Binder edits against an ACT domain-containing protein

The target is an ACT domain-containing protein from Thermoflavifilum.

Target sequence: MKKDFSFIVYADNSFGILNRMINAFNRRRIRIRTLMASEDEQNPHTGSAGFILYTTEDMMRKVKPQIEKFIEVDHTHYEEGTTAFYQYLQQLSVEK

Starting minibinder: MSLAEKALDLLVEFFEDPEAVKEKAEKEKNPKLKEFIEEIFEQSKANGGVVVVDMDDLDDEMN

All structures and binding outcomes here are computed predictions, and none is measured.

Mutant 1. In the p.Val50Tyr + p.Val52Trp + p.Asp54Tyr variant, predicted binding is far weaker than in the baseline, the starting design. All three positions lie on the binder's strand, where Val52 rests against target Leu89, while Val50 and Asp54 only graze the target. The mutant cannot be placed reliably, perhaps because these large rings crowd the strand's pairing with the target.

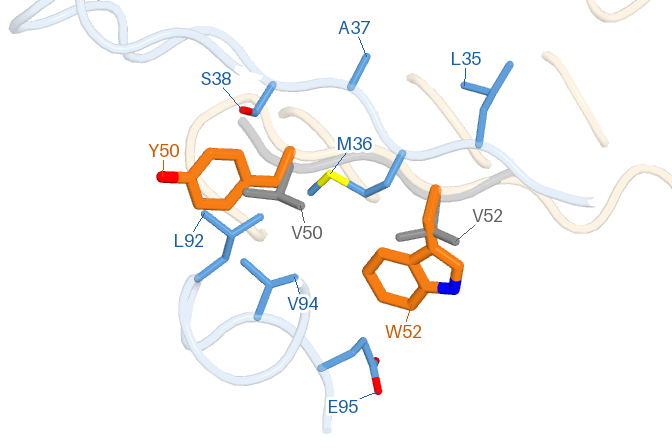
Close-up of p.Val50Tyr + p.Val52Trp near target Met36, Ala37, Ser38 and Leu92, with old side chains gray, new ones orange and target residues blue. Here and below, any dashes link polar atoms that lie close in one sampled model; the text follows the consensus of the predictions, so the two can differ.

Mutant 2. By the model's reckoning, p.Glu16Val + p.Gly49Tyr + p.Val50Trp + p.Asp56Trp is a much weaker binder than the baseline. Originally, binder Glu16 leans on target Phe15, Gly49 forms a backbone hydrogen bond with target Glu39, and Asp56 makes salt bridges to target Arg31 and Arg33. No dependable complex emerges. Lost charge pairing and added bulk are both plausible causes.

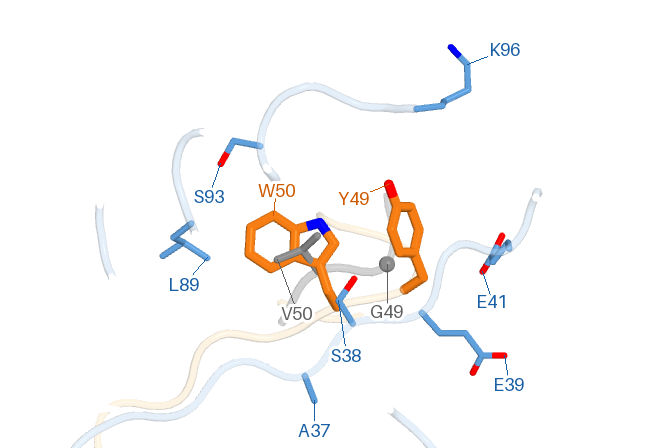
Close-up of p.Val50Trp + p.Gly49Tyr with target Ser38, Glu39, Leu89 and Lys96.

Mutant 3. Once p.Val50Ile is introduced, the binder is predicted to be neither tighter nor weaker. The longer side chain reaches target Leu92 and Lys96, and binder Leu11 picks up target Leu35. These added contacts bring no clear benefit here, and the baseline keeps Val50.

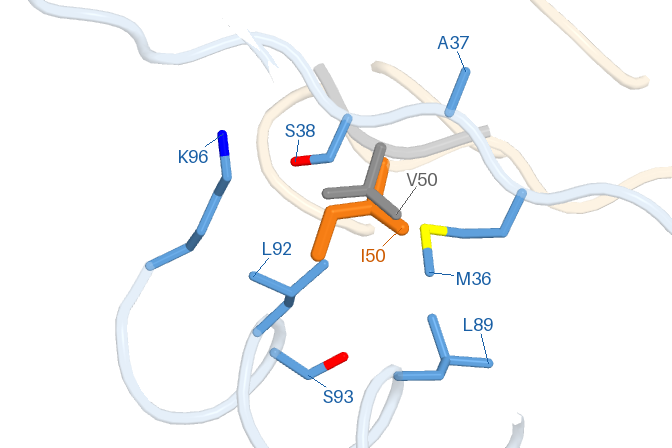
Close-up of p.Val50Ile with target Leu89, Leu92 and Lys96.

Mutant 4. The computed effect of p.Leu8Phe + p.Val51Ile + p.Asp54Lys on binding is unfavorable. Phe8, in the binder's first helix, meets target Ile22 and Leu35 just as leucine does. Ile51 keeps the backbone hydrogen bond to target Ala37, and Lys54 still only brushes target Arg33 and Thr34. The contacts do not explain the loss, though a lysine near that arginine could be repelled.

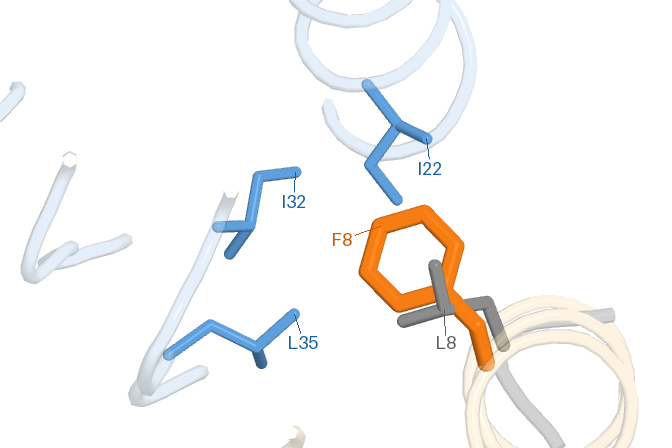
Close-up of p.Leu8Phe with target Ile22, Ile32 and Leu35.

Mutant 5. Comparing p.Val50Ala with the baseline, the predicted binding advantage goes to the variant. Where valine only skims the target, alanine settles against target Ser38. Binder Leu11 also gains target Leu35, and binder Phe15 gains target Leu18, so the smaller residue may let the first helix sit closer. This mutant becomes the baseline.

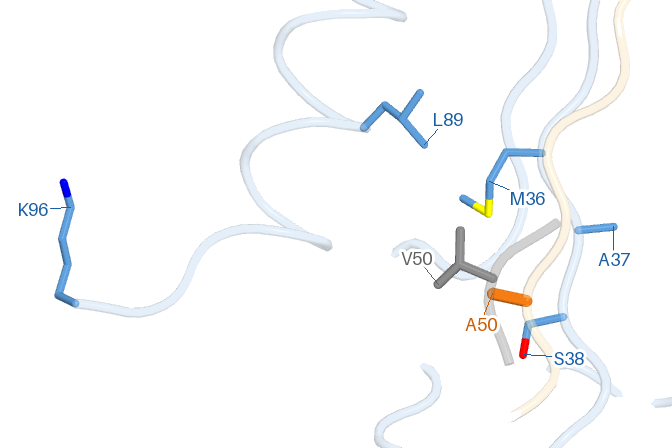
Close-up of p.Val50Ala with target Met36, Ala37 and Ser38.

Mutant 6. For the binder carrying p.Val12Asn + p.Glu16Asp + p.Val51Ile + p.Asp54Lys, modelled association is strongly disfavored relative to the baseline. Asn12 stays against target Asn19, but the shorter Asp16 no longer reaches target Phe15. Binder Leu11 loses target Leu35, and binder Phe15 loses target Ser38. With the contacts at 51 and 54 unchanged, a looser first helix is one possible explanation.

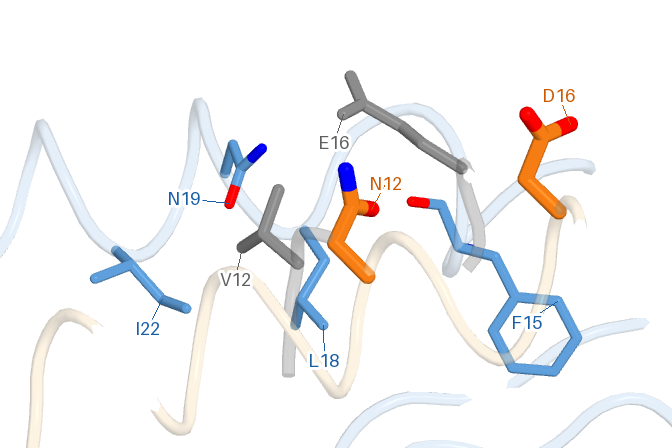
Close-up of p.Val12Asn + p.Glu16Asp with target Phe15, Leu18 and Asn19.

Mutant 7. In the p.Leu11Trp + p.Val12Ala + p.Ala50Ile variant, the predicted interaction is weaker than in the baseline. Binder Leu11 contacts only target Leu35, whereas tryptophan spreads over Leu18, Ile22, Leu35, Met36 and Ala37. Ala12 touches target Leu18 as well as Asn19, and Ile50 trades target Ser38 for Leu92 and Lys96. Binder Asp59 gains a salt bridge to target Arg31, but binder Phe15 leaves target Ser38 and Glu39, which may offset the gains.

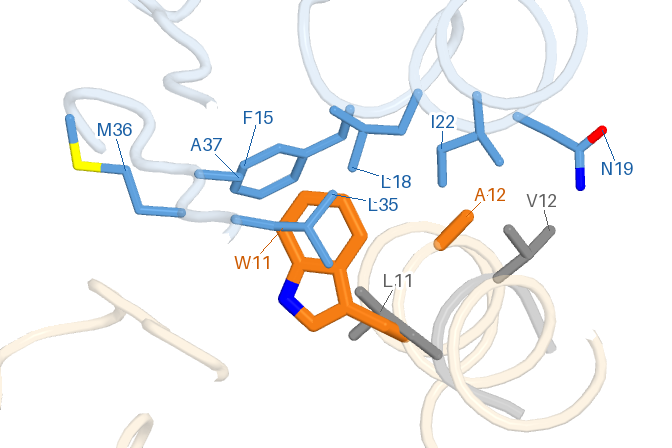
Close-up of p.Leu11Trp + p.Val12Ala with target Leu18, Asn19, Ile22 and Leu35.

Mutant 8. The model rates p.Leu11Trp alone a weaker binder than the baseline. The ring covers the same hydrophobic patch, and binder Leu8 gains target Leu35, yet binder Phe15 again loses target Ser38 and Glu39. In this background, tryptophan seems to win its place at a neighbor's expense.

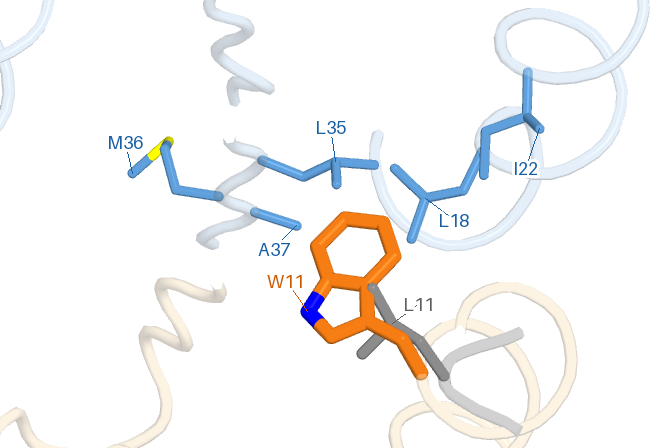
Close-up of p.Leu11Trp with target Leu18, Ile22, Leu35, Met36 and Ala37.

Mutant 9. With p.Leu8Val + p.Phe15Met + p.Val51Leu + p.Asp56Lys introduced, the binder is expected to be far weaker. In the baseline, Leu8 lies against target Ile22, Val51 pairs with target Ala37, and binder Phe15 spans target Phe15, Leu18 and Ala37 to Glu39. The mutant's placement is uncertain. Removing that ring could matter, as could replacing Asp56 with a positive charge facing target Arg31 and Arg33.

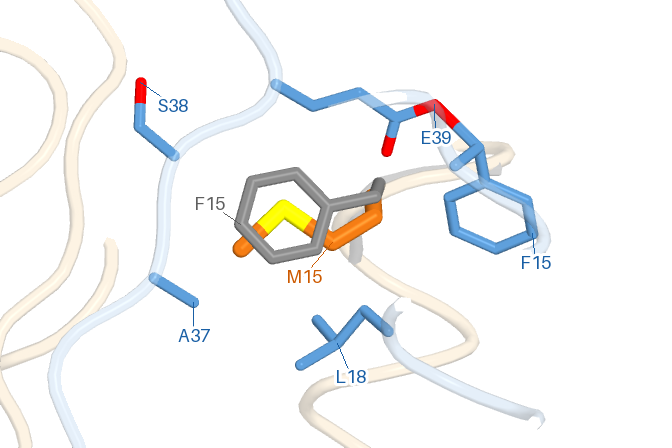
Close-up of p.Phe15Met, laid onto the baseline's pose, with target Phe15, Leu18, Ala37, Ser38 and Glu39.

Mutant 10. The computed effect of p.Met1Ser + p.Lys6Gln + p.Leu11Trp + p.Ala50Ile on binding is strongly favorable. Positions 1 and 6 make no lasting target contact before or after. Trp11 covers target Leu18, Leu35, Met36 and Ala37, this time without binder Phe15 losing its partners. Ile50 reaches target Leu92, Ser93 and Lys96, and the backbone of binder Gly48 hydrogen-bonds to that lysine. Unlike mutant 7, this design keeps Val12 and alters positions 1 and 6, so no single edit can take the credit. All four enter the baseline.

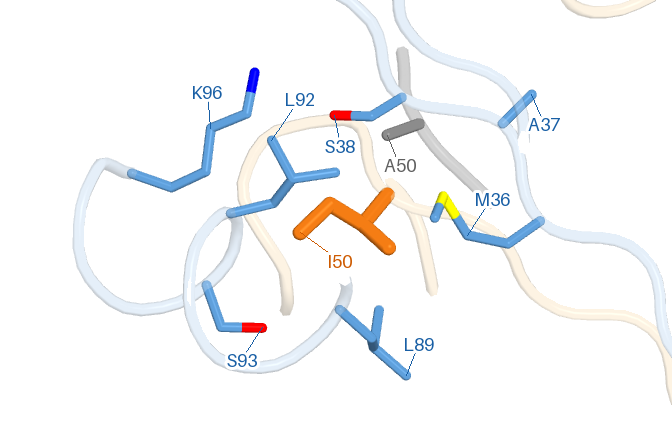
Close-up of p.Ala50Ile with target Leu89, Leu92, Ser93 and Lys96.

Mutant 11. Between p.Val12Ala and the baseline, predicted binding favors the baseline by a wide margin. Valine contacts target Leu18, while alanine touches both Leu18 and Asn19. Binder Trp11 also gains target Ile22, and Glu16 gains target Phe15, so the contacts do not account for the drop. Valine's branched side chain may fill the space better, and its absence may also have hurt mutant 7.

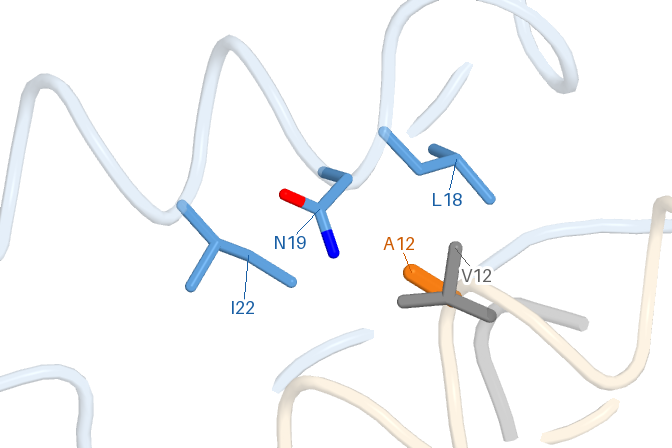
Close-up of p.Val12Ala with target Leu18, Asn19 and Ile22.

Mutant 12. For the binder carrying p.Trp11Leu + p.Ile50Lys + p.Val51Ile + p.Asp54Ser, predicted association is heavily disfavored. Leu11 retains target Leu18 and Leu35 but gives up Met36 and Ala37. Lys50 meets target Ser38 instead of Leu92, Ser93 and Lys96, while contacts at 51 and 54 hold. Binder Leu8 and Met55 both lose target Leu35, and Gly48 loses its hydrogen bond. A new salt bridge from binder Asp59 to target Arg31 apparently cannot offset the reduced hydrophobic contact.

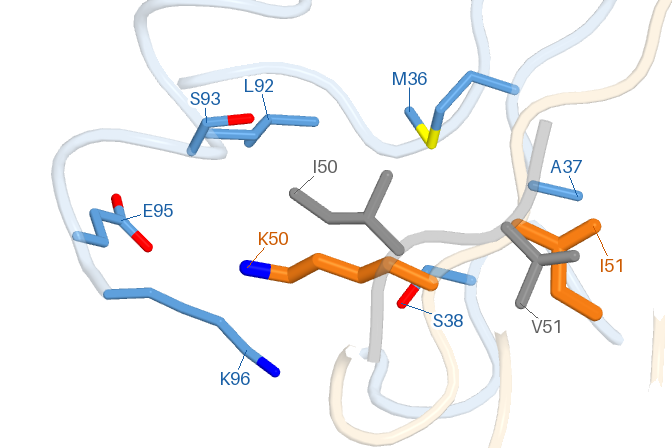
Close-up of p.Ile50Lys + p.Val51Ile with target Ala37, Ser38, Leu92 and Lys96.

Mutant 13. In the p.Val12Phe + p.Glu16Asp + p.Gly49Ile + p.Val53Ile variant, modelled binding is far weaker than in the baseline. Before the edits, Val12 sits against target Leu18, Glu16 grazes target Phe15, and Gly49 and Val53 form backbone hydrogen bonds with target Glu39 and Leu35. No reliable bound arrangement is found. Extra bulk may not fit, or the binder's loop may need glycine's flexibility.

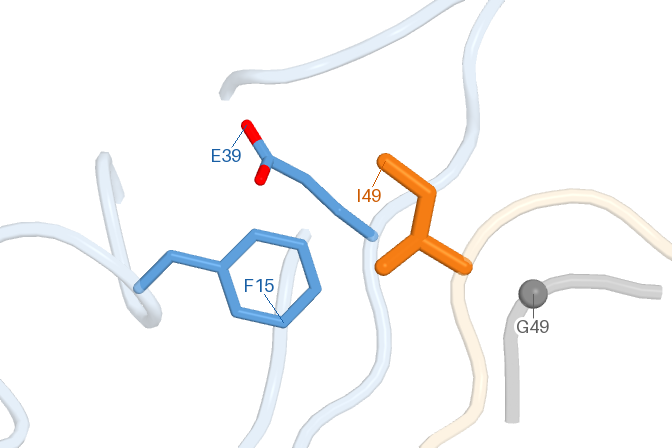
Close-up of p.Gly49Ile with target Phe15 and Glu39.

Mutant 14. By the model's estimate, p.Ala4Val + p.Ala25Gly + p.Asp60Lys is a stronger binder than the baseline. These positions, in the binder's first, second and fourth helices, have no persistent target contact in either design. Binder Gly48 even loses its bond to target Lys96, and Ile50 loses target Ser93. The contacts leave the gain unexplained, though an effect on the binder's own fold is possible. All three edits are carried forward.

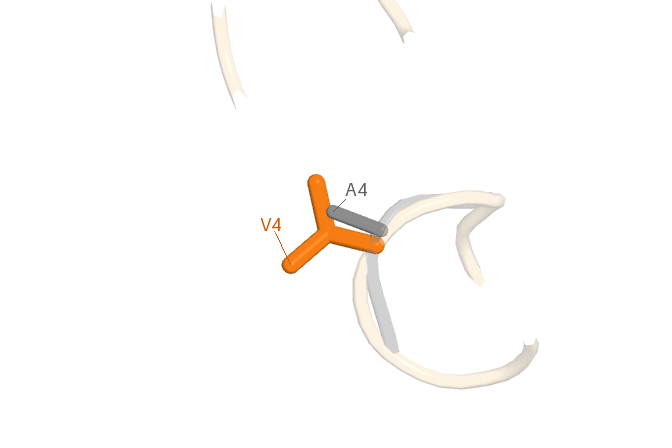
Close-up of p.Ala4Val, with no target residue near enough to be drawn.

Mutant 15. Once p.Trp11Met is introduced, the binder is predicted to be much weaker. Methionine keeps target Leu35 but not Leu18, Met36 or Ala37. Binder Phe14 loses target Glu39 and binder Phe15 loses target Leu18, despite some new contacts elsewhere. Although tryptophan is a liability in mutant 8, this background appears to depend on its broad ring.

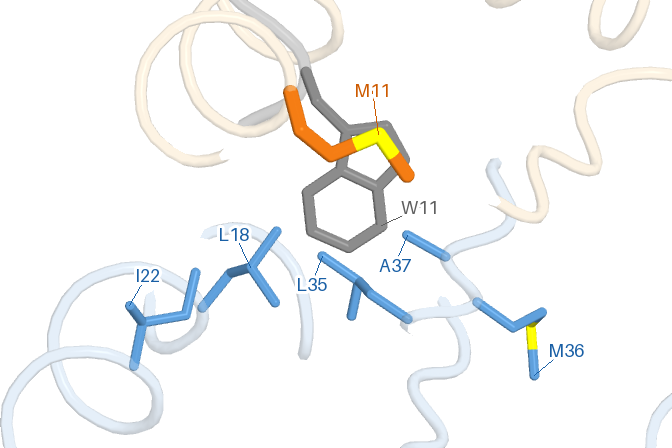
Close-up of p.Trp11Met with target Leu18, Leu35, Met36 and Ala37.

Mutant 16. The computed effect of p.Phe14Arg + p.Phe15Gln + p.Val51Tyr on binding is sharply unfavorable. In the baseline, both binder phenylalanines lie against target Glu39, with Phe15 extending to target Leu18, Ala37 and Ser38, and Val51 pairs with target Ala37. The mutant has no trustworthy bound position. Polar replacements probably strip away useful packing, although Tyr51 could also disturb the strand.

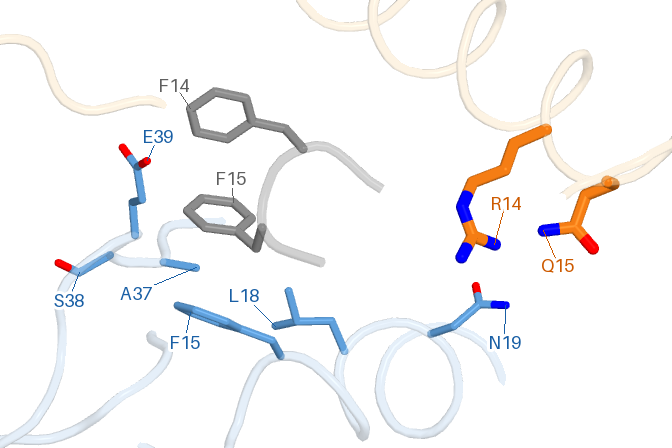
Close-up of p.Phe15Gln + p.Phe14Arg, laid onto the baseline's pose, with target Leu18, Ala37, Ser38 and Glu39.

Mutant 17. Setting p.Trp11Met + p.Glu16Lys + p.Val52Leu + p.Met55Ala against the baseline, predicted binding strongly favors the baseline. There, Glu16 touches target Phe15, Val52 meets target Met36 and Leu89, and Met55 lies along target Ile32, Arg33 and Leu35. The model cannot settle on a complex for the mutant. Since p.Trp11Met is already costly alone, the other edits cannot be judged separately.

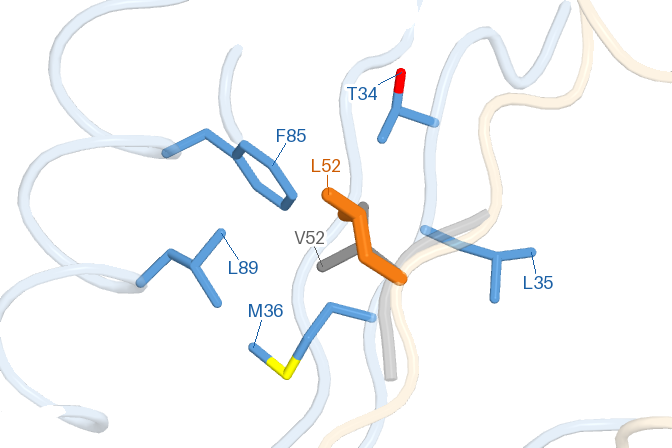
Close-up of p.Val52Leu with target Met36, Phe85 and Leu89.

The best design is mutant 14, predicted to bind far better than the start, with a confidently modelled interface. It carries p.Met1Ser + p.Ala4Val + p.Lys6Gln + p.Leu11Trp + p.Ala25Gly + p.Ala50Ile + p.Asp60Lys.

Final sequence: SSLVEQALDLWVEFFEDPEAVKEKGEKEKNPKLKEFIEEIFEQSKANGGIVVVDMDDLDKEMN

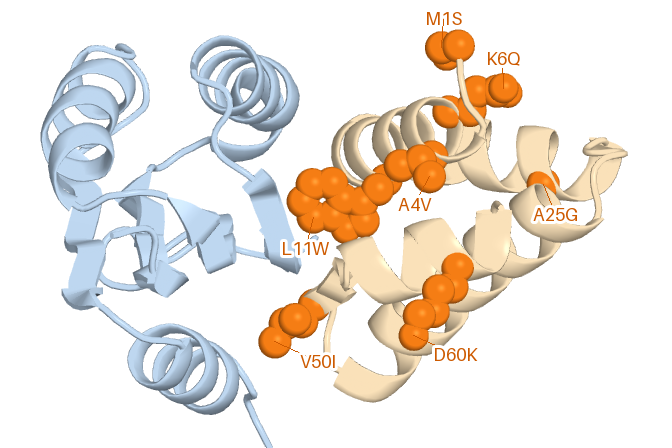
The whole final complex, with the target pale blue, the binder pale orange and side chains that differ from the start as orange spheres.

For this target, the predictions favor a binder that pairs along its exposed strand, with backbone hydrogen bonds from binder Gly49, Val51, Val53 and Met55 to target Glu39, Ala37, Leu35 and Arg33. The favored strand keeps compact valines at 51 to 53. Position 50 takes a modest aliphatic residue, either alanine against target Ser38 or, in the final design, isoleucine against target Leu92. Beyond the strand, hydrophobic Met55 covers target Ile32 and Leu35, and acidic Asp56 pairs with target Arg31.

The predictions also favor a hydrophobic helix face over target Leu18, Leu35 and Ala37, built from binder Leu8, Trp11, Val12 and Phe15. Binder Phe14 and Ser44 meet target Glu39, and Glu16 meets target Phe15. Single edits support Val12 and Trp11 most directly, though tryptophan pays off only with suitable company.

The clearest things to avoid are alanine at 12 and methionine at 11 once that face is in place. Large rings on the strand, replacing Gly49 or Phe15, and removing the negative charge at 54 or 56 are also disfavored, but only on the evidence of combined edits. More contacts do not by themselves mean better predicted binding.